# A minibinder on the strand edge of an ester cyclase

The surface this binder covers, on an ester cyclase from Actinomycetes, combines the edge of a β-strand, a largely hydrophobic sheet face and nearby helices. The binder has 71 residues. Its first strand pairs with the target's edge, its first helix lies against the sheet, and its second helix meets a helix near the target's N-terminus.

Target sequence: MLFTHEYSVIQDVLTPDFVDHFAPPWDPPGREGVAHRFGQAADALTTRRVEVVVSVCEGDILAQAIELHFEHTGEFMGLPPTGRAFTIGGSNTFRFREGRIAEHWGVFDVAKIPDLLAAAPGPEGGWSSMWEPGAPHGGRPANGAPGPG

Starting binder sequence: MELIIRVLLRDGSVRERRYELDDRASLEEVLLAVTLAAFEERMADAGIPLDASLLGGRGRRLIERLERRRR

Folding the sequences together gives this model.
Amino acid sequence: MLFTHEYSVIQDVLTPDFVDHFAPPWDPPGREGVAHRFGQAADALTTRRVEVVVSVCEGDILAQAIELHFEHTGEFMGLPPTGRAFTIGGSNTFRFREGRIAEHWGVFDVAKIPDLLAAAPGPEGGWSSMWEPGAPHGGRPANGAPGPG
Amino acid sequence: MELIIRVLLRDGSVRERRYELDDRASLEEVLLAVTLAAFEERMADAGIPLDASLLGGRGRRLIERLERRRR
């Protein structure tokens, strides 16, 4: 299906020489690594909403502030599913070439995920709650890249 | 899955589009489609619409499927 992690559309949207500057050193930085990185989360997290809070473009650069709203529905980082909803904020910058994505820079606040899953009901994360008091460890990131994988 | 895209246009206004997709939709394909759609919207606003021939057939079909899900 078009919106599955089965991959052929990625090759049509990304340039053959695509580079993901966000890729960790153990992952391929090209098109092949994109599906691998997202596939690991797909088994554990159900995406309920994707919100591009704002996008701006200048020339061939697109920048966006983004929120991803998940539900914890499978095993993730050693945790059995909790059913908790949470939000991860992030930013992406893309360079386009001839209508395709050629480069990506990104930052996502994935270090908060263990704390968001452990918290009692309250702030669910994301941009609007980033500075709210009472989130466990919300103001100090735990050590970590996205989970092993 | 609810999808919300906001794009700042040249006149300072913000164009918002909303879509409803299957919860099993591939997150990476959705994020790529969102990004491409936002770029296309902004380029069209500047008078530079992207040509379908530049996206390849599957990339163009991705955008068309997204537009069929617009609310």

No affinity experiments support what follows: structures and outcomes alike are computed predictions. Each variant is compared with the template, the best design so far, and a mutation is carried forward only if it improves on that template. All mutations are in the binder.

## The first helix and the loop leading into it

Is L31->F a gain, a loss or a wash? A large predicted loss. In the first helix, L31 rests against target F38. Phenylalanine keeps that contact and also reaches target N92 and F94, while binder F39 leaves target D60. More contact need not mean a better fit, and the rigid ring may be hard to accommodate here.

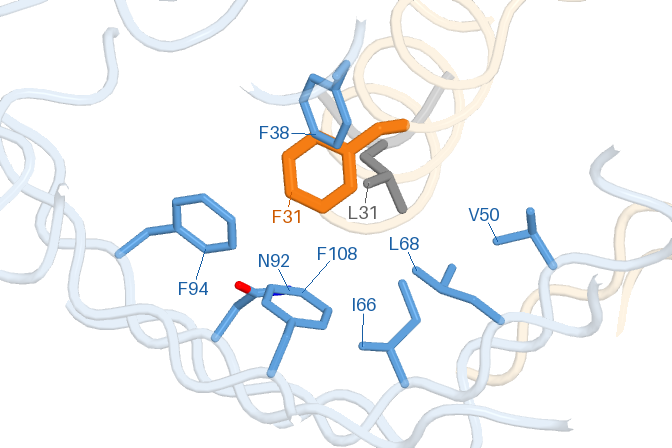
L31->F, with the old side chain in gray, the new one in orange, and target residues including F38, N92 and F94 in blue. Each close-up shows one of several predicted models, with close polar atoms joined by dashes; the text counts only contacts that most of the models share.

Suppose S26->Q is swapped in: would that be an upgrade for binding? No, a predicted downgrade. Just before the first helix, S26 sits against target F3 and T4 and hydrogen-bonds to the backbone of both. Glutamine gives this up and only grazes target M1, which suggests that a short side chain lets the two backbones approach.

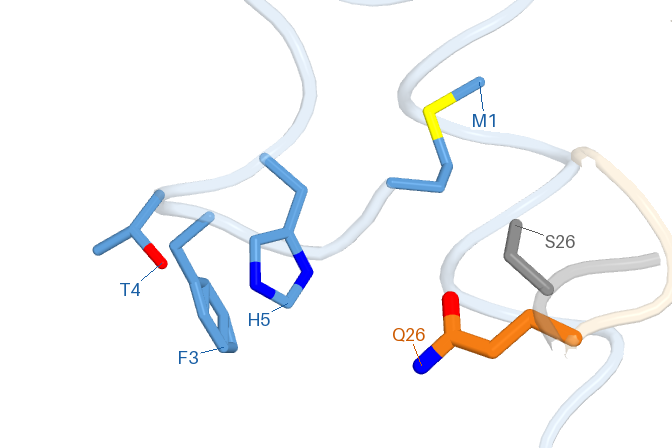
S26->Q beside target M1, F3, T4 and H5.

What does L36->Y mean for binding? Sharply reduced binding, by prediction. L36, in the first helix, leans on target V13. Tyrosine adds target F96 and I101 and a hydrogen bond to the backbone of target G99. These contacts do not explain the drop, though a large ring with a polar tip may suit this hydrophobic spot poorly.

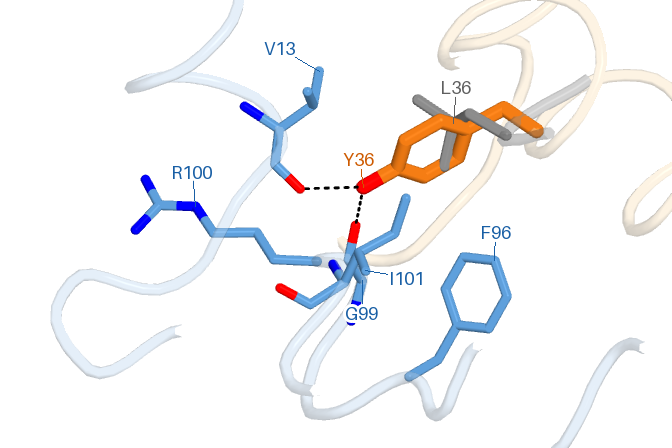
L36->Y with target V13, F96, G99 and I101.

## The second strand

Does V14->I come out as a gain, a loss or a wash? A computed gain, and this variant becomes the template. Neither valine nor isoleucine at this second-strand position keeps a lasting contact with the target. Elsewhere, binder I4 picks up target R49 and binder E28 picks up target A35. The benefit is presumably indirect, perhaps through better packing within the binder.

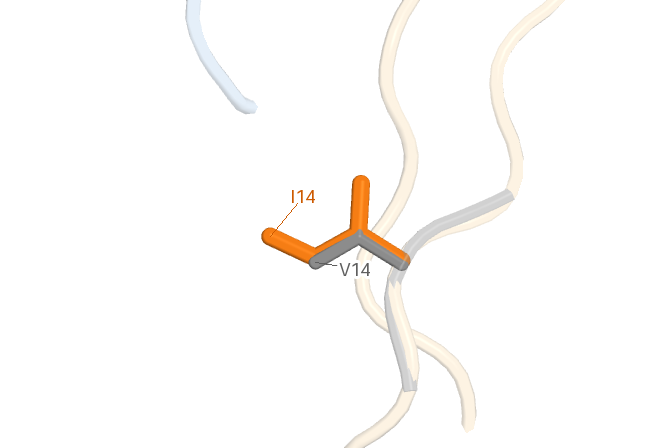
V14->I, with no target residue near enough to be drawn.

## The two helices

Would swapping in A38->V be an upgrade? No, a steep downgrade in predicted binding. A38, in the first helix, lightly brushes target S55 and L62. Valine presses on that leucine, but binder R6 loses its packing with target E51 and V53 and its backbone pairing with target S55. The branched side chain may act as a wedge that disturbs the neighboring strand.

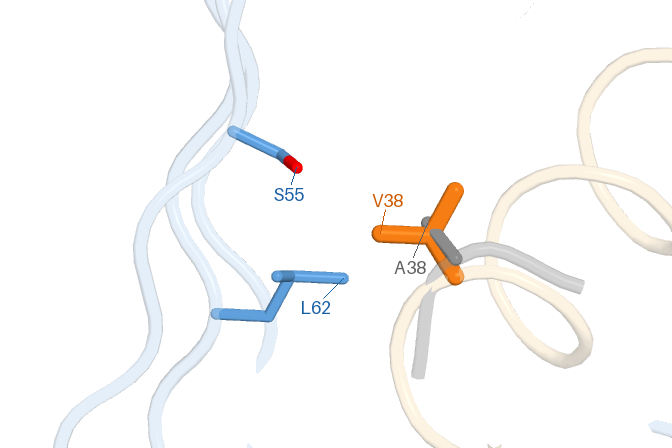
A38->V next to target S55 and L62.

What is the consequence of F39->M? Reduced binding is predicted. Late in the first helix, F39 lies against target C57, L62 and F96, and methionine touches the same residues. The partners alone do not account for the result, but a flat aromatic ring may cover this patch better than a flexible chain.

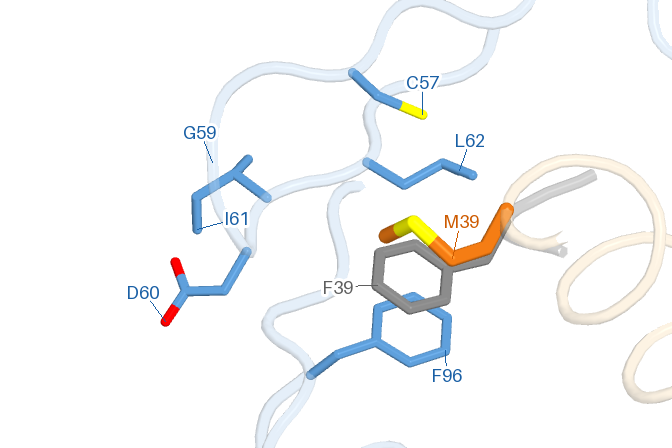
F39->M among target C57, D60, L62 and F96.

A quick check on R61->I: gain, loss or wash? A predicted loss. Neither residue at this second-helix position holds a steady contact with the target. The changes lie elsewhere, including a lost salt bridge from binder D23 to target R48 and lost packing of binder E29 against target V9. How the mutation causes this is unclear.

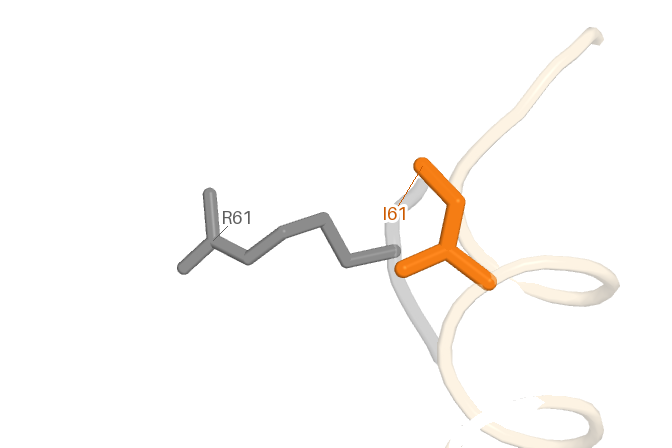
R61->I, with the old binder laid onto the new pose and no target residue close enough to show.

Suppose the template takes T35->A: is that an upgrade? Yes, a predicted upgrade, and the new template carries it along with I14. In the first helix, T35 sits against target F94, F96 and I101, and alanine keeps only F94. However, binder V7 now meets target S55, binder L36 meets target F96, and the backbone of binder V34 hydrogen-bonds to target Q64, although some contacts near the start of the helix are lost. Removing a branched, polar side chain from a hydrophobic surface plausibly lets the helix settle better.

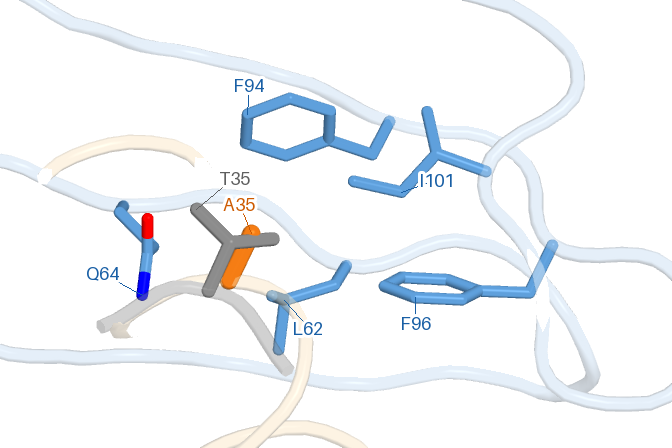
T35->A facing target Q64, F94, F96 and I101.

How does L31->M affect binding? Predicted binding is about unaltered. In this template, L31 only skims the target's sheet, whereas methionine rests on target I66, L68 and F108. Its flexible chain may adapt where the earlier phenylalanine cannot, but the added packing brings no clear benefit, so leucine stays.

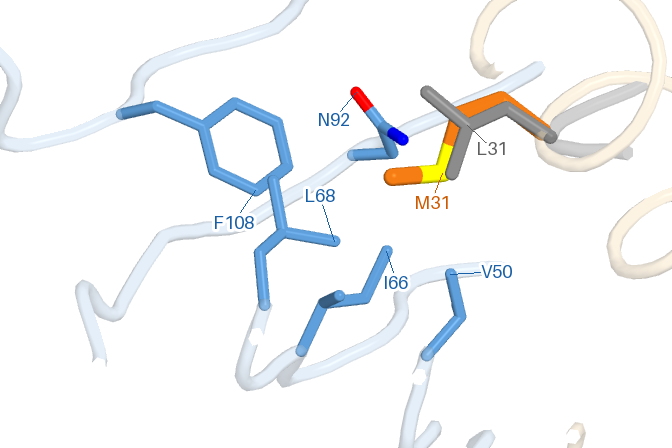
L31->M with target V50, I66, L68, N92 and F108.

Gain, loss or wash for M43->W? A loss in modelled binding. M43, far along the first helix, makes glancing contact with target C57 and G59, and tryptophan is similarly loose against target S55, C57 and Q64. The binder shifts, and its R6 loses packing with target E51 and V53 and backbone pairing with target S55. The bulky ring seems to displace the binder without finding a seat of its own.

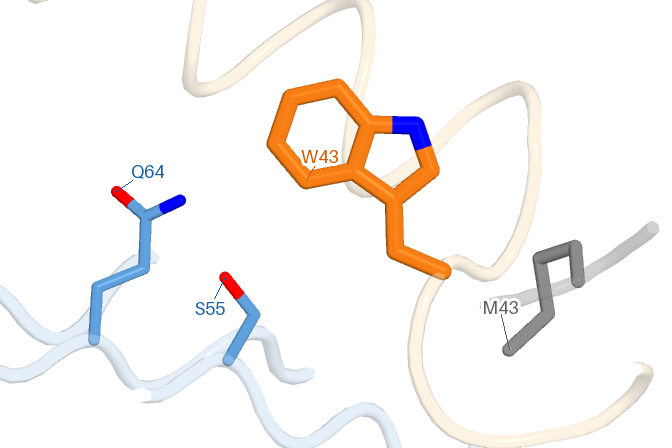
M43->W near target S55 and Q64, with the old binder laid onto the new pose.

If A35->W goes in, is binding upgraded? No, it is predicted to be downgraded. Tryptophan keeps alanine's contact with target F94, adds target I101 and hydrogen-bonds to target Q64. In exchange, binder V7, L27 and V34 come away from target S55, L68 and V52, respectively. Alanine outranks both threonine and tryptophan, so a small side chain here probably helps the surrounding interface close.

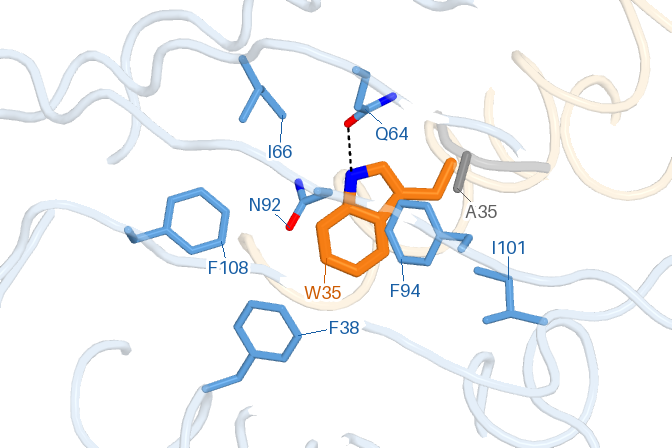
A35->W among target residues including Q64, F94 and I101.

## The first turns of the first helix and the paired strand

What does E29->R do to binding? It leaves predicted binding much the same. E29, early in the first helix, has no stable target partner in this template. Arginine forms a hydrogen bond with target H5 and a salt bridge with target E6, and touches target V9, while binder V34 loses its bond to target Q64. Polar contacts must compete with water, which may limit their value here.

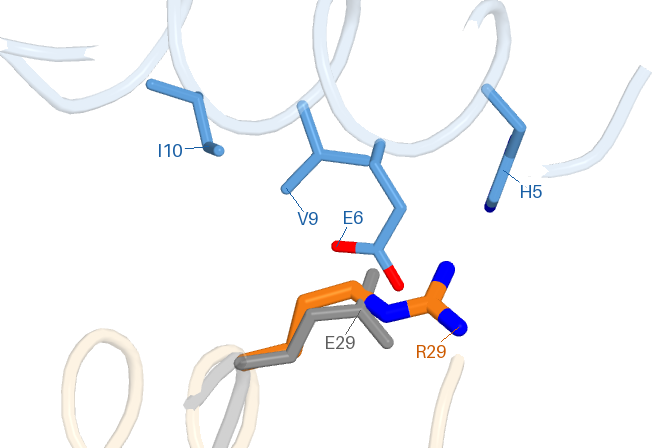
E29->R beside target H5, E6, V9 and I10.

Is E2->Y a gain, a loss or a wash? A predicted wash. In the first strand, E2 pairs through its backbone with target R48 and V50 and forms a salt bridge with target R49. Tyrosine loses the charge pair but keeps the backbone bonds and still lies against that arginine, so the salt bridge appears dispensable.

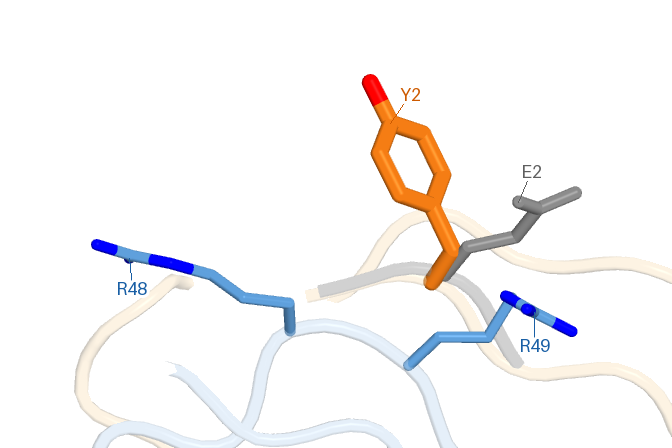
E2->Y alongside target R48 and R49.

Suppose L27->T is swapped in: would that be an upgrade? No, the prediction is more of a wash. At the start of the first helix, L27 contacts target L68 and F70. Threonine keeps the former, drops the latter and hydrogen-bonds to target T47. The new polar contact may offset the lost hydrophobic one.

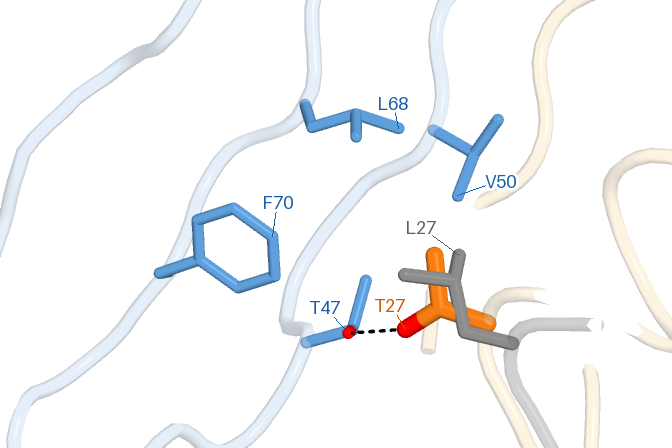
L27->T with target T47, V50, L68 and F70.

What is the binding consequence of E28->W? Essentially none is predicted. E28, early in the first helix, merely brushes target R37, while tryptophan spreads over target I10, V34, A35 and F38. The contacts do not reveal why covering this hydrophobic patch earns nothing.

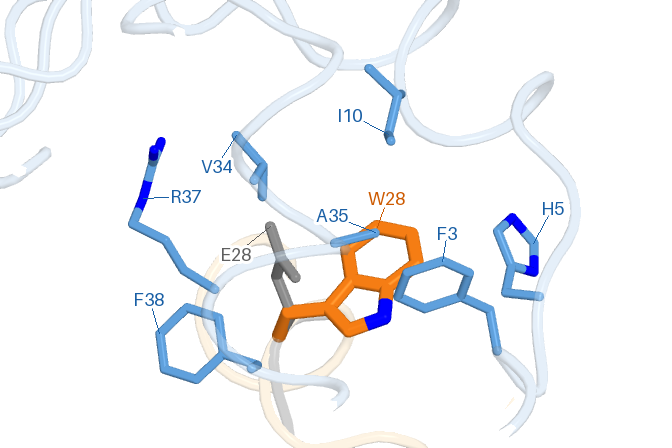
E28->W with target residues including I10, V34, A35, R37 and F38.

And E28->L: gain, loss or wash? A computed wash. Leucine replaces the faint contact with target R37 by packing against target E6, I10, V34 and F38. Binder L27 and L31 also reach target F38, and binder S26 hydrogen-bonds to target E6. With two differently sized hydrophobic residues faring like glutamate, this position does not seem to limit the design.

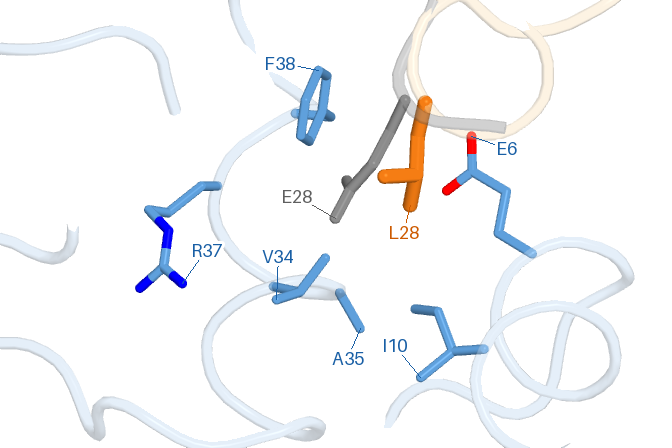
E28->L with target residues including E6, I10, V34 and F38.

Would putting in R6->I be an upgrade? No, a severe predicted downgrade. In the first strand, R6 lies across target E51 and V53 and forms a salt bridge with the glutamate. Isoleucine keeps the backbone bonds to target V52 and S55 and the contact with target V53, but loses target E51 entirely. Binder V7 and V34 also let go of target S55 and Q64. Backbone pairing alone seems insufficient here, and the arginine's reach and charge probably both matter.

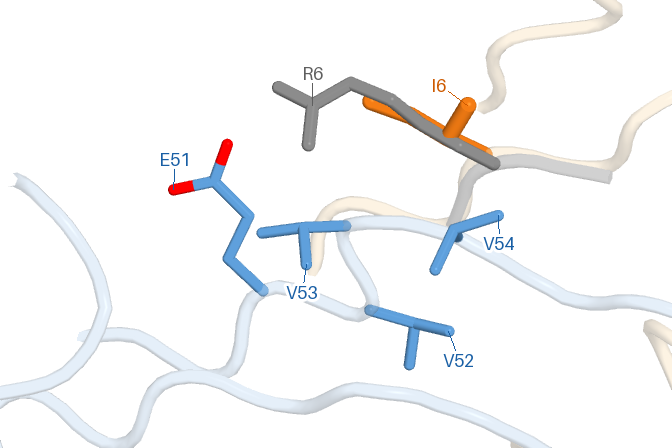
R6->I opposite target E51, V52, V53 and V54.

How does binding respond to E2->Q? It is expected to stay about the same. Glutamine has nearly the shape of glutamate without the charge. It loses the salt bridge to target R49 but still rests against that residue and pairs with target R48 and V50. As with tyrosine, the backbone appears to do the main work at this position.

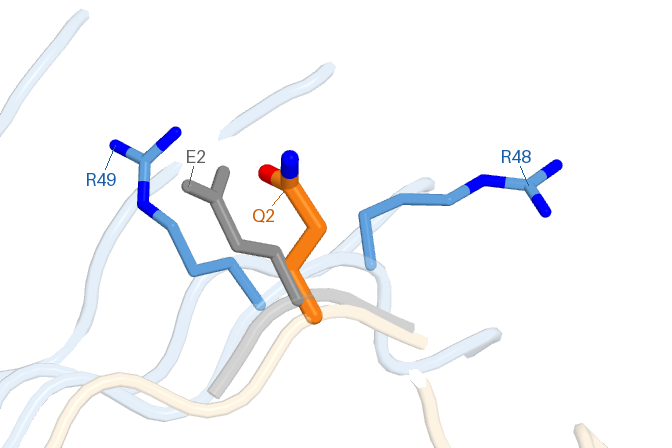
E2->Q alongside target R48 and R49.

A quick check on I5->K: gain, loss or wash? A predicted wash. Both side chains only graze target V52, although the variant loses the contacts of binder V7 with target S55 and binder V34 with target Q64. Side chains alternate faces along a strand, which may explain why this position tolerates a change while its neighbor R6 is sensitive.

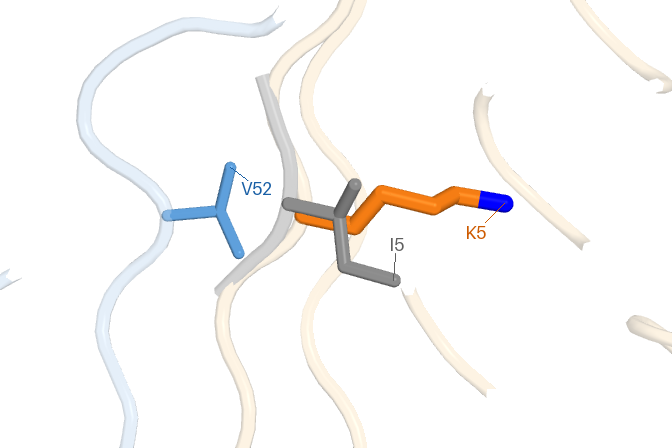
I5->K near target V52.

## The whole interface

The best design overall is V14->I/T35->A, which is predicted to bind far better than the start.

Its sequence: MELIIRVLLRDGSIRERRYELDDRASLEEVLLAVALAAFEERMADAGIPLDASLLGGRGRRLIERLERRRR

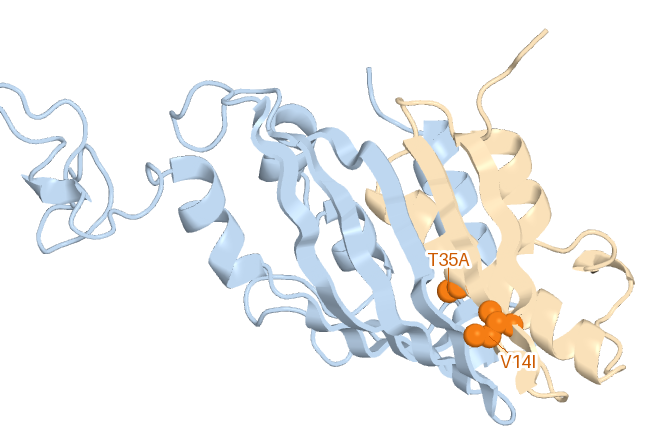
The final complex, with the target in pale blue, the binder in pale orange and the side chains changed by V14->I/T35->A as orange spheres.

What does this target want from a binder? The predictions favor a strand whose positions 2, 4, 6 and 8 pair with the backbone of target R48, V50, V52 and S55. Position 2 accepts varied side chains, but position 6 favors arginine reaching to target E51. Every variant that loses that arginine's packing there ranks lower.

Against the target's sheet, the predictions favor a closely fitting helix: alanine at binder positions 35 and 38, leucine or methionine at 31, leucine at 36, and phenylalanine at 39 beside target C57 and F96. They also prefer serine at binder position 26, and isoleucine at 14 and arginine at 61, although the last two have no steady target contact. Binder positions 5, 27, 28 and 29 tolerate the mutations tried without benefiting from them.

The main thing the predictions advise against is extra bulk on the first helix where it meets the sheet. Aromatic rings at binder positions 31, 35, 36 and 43, and even valine at 38, all lower predicted binding, often while adding contacts of their own.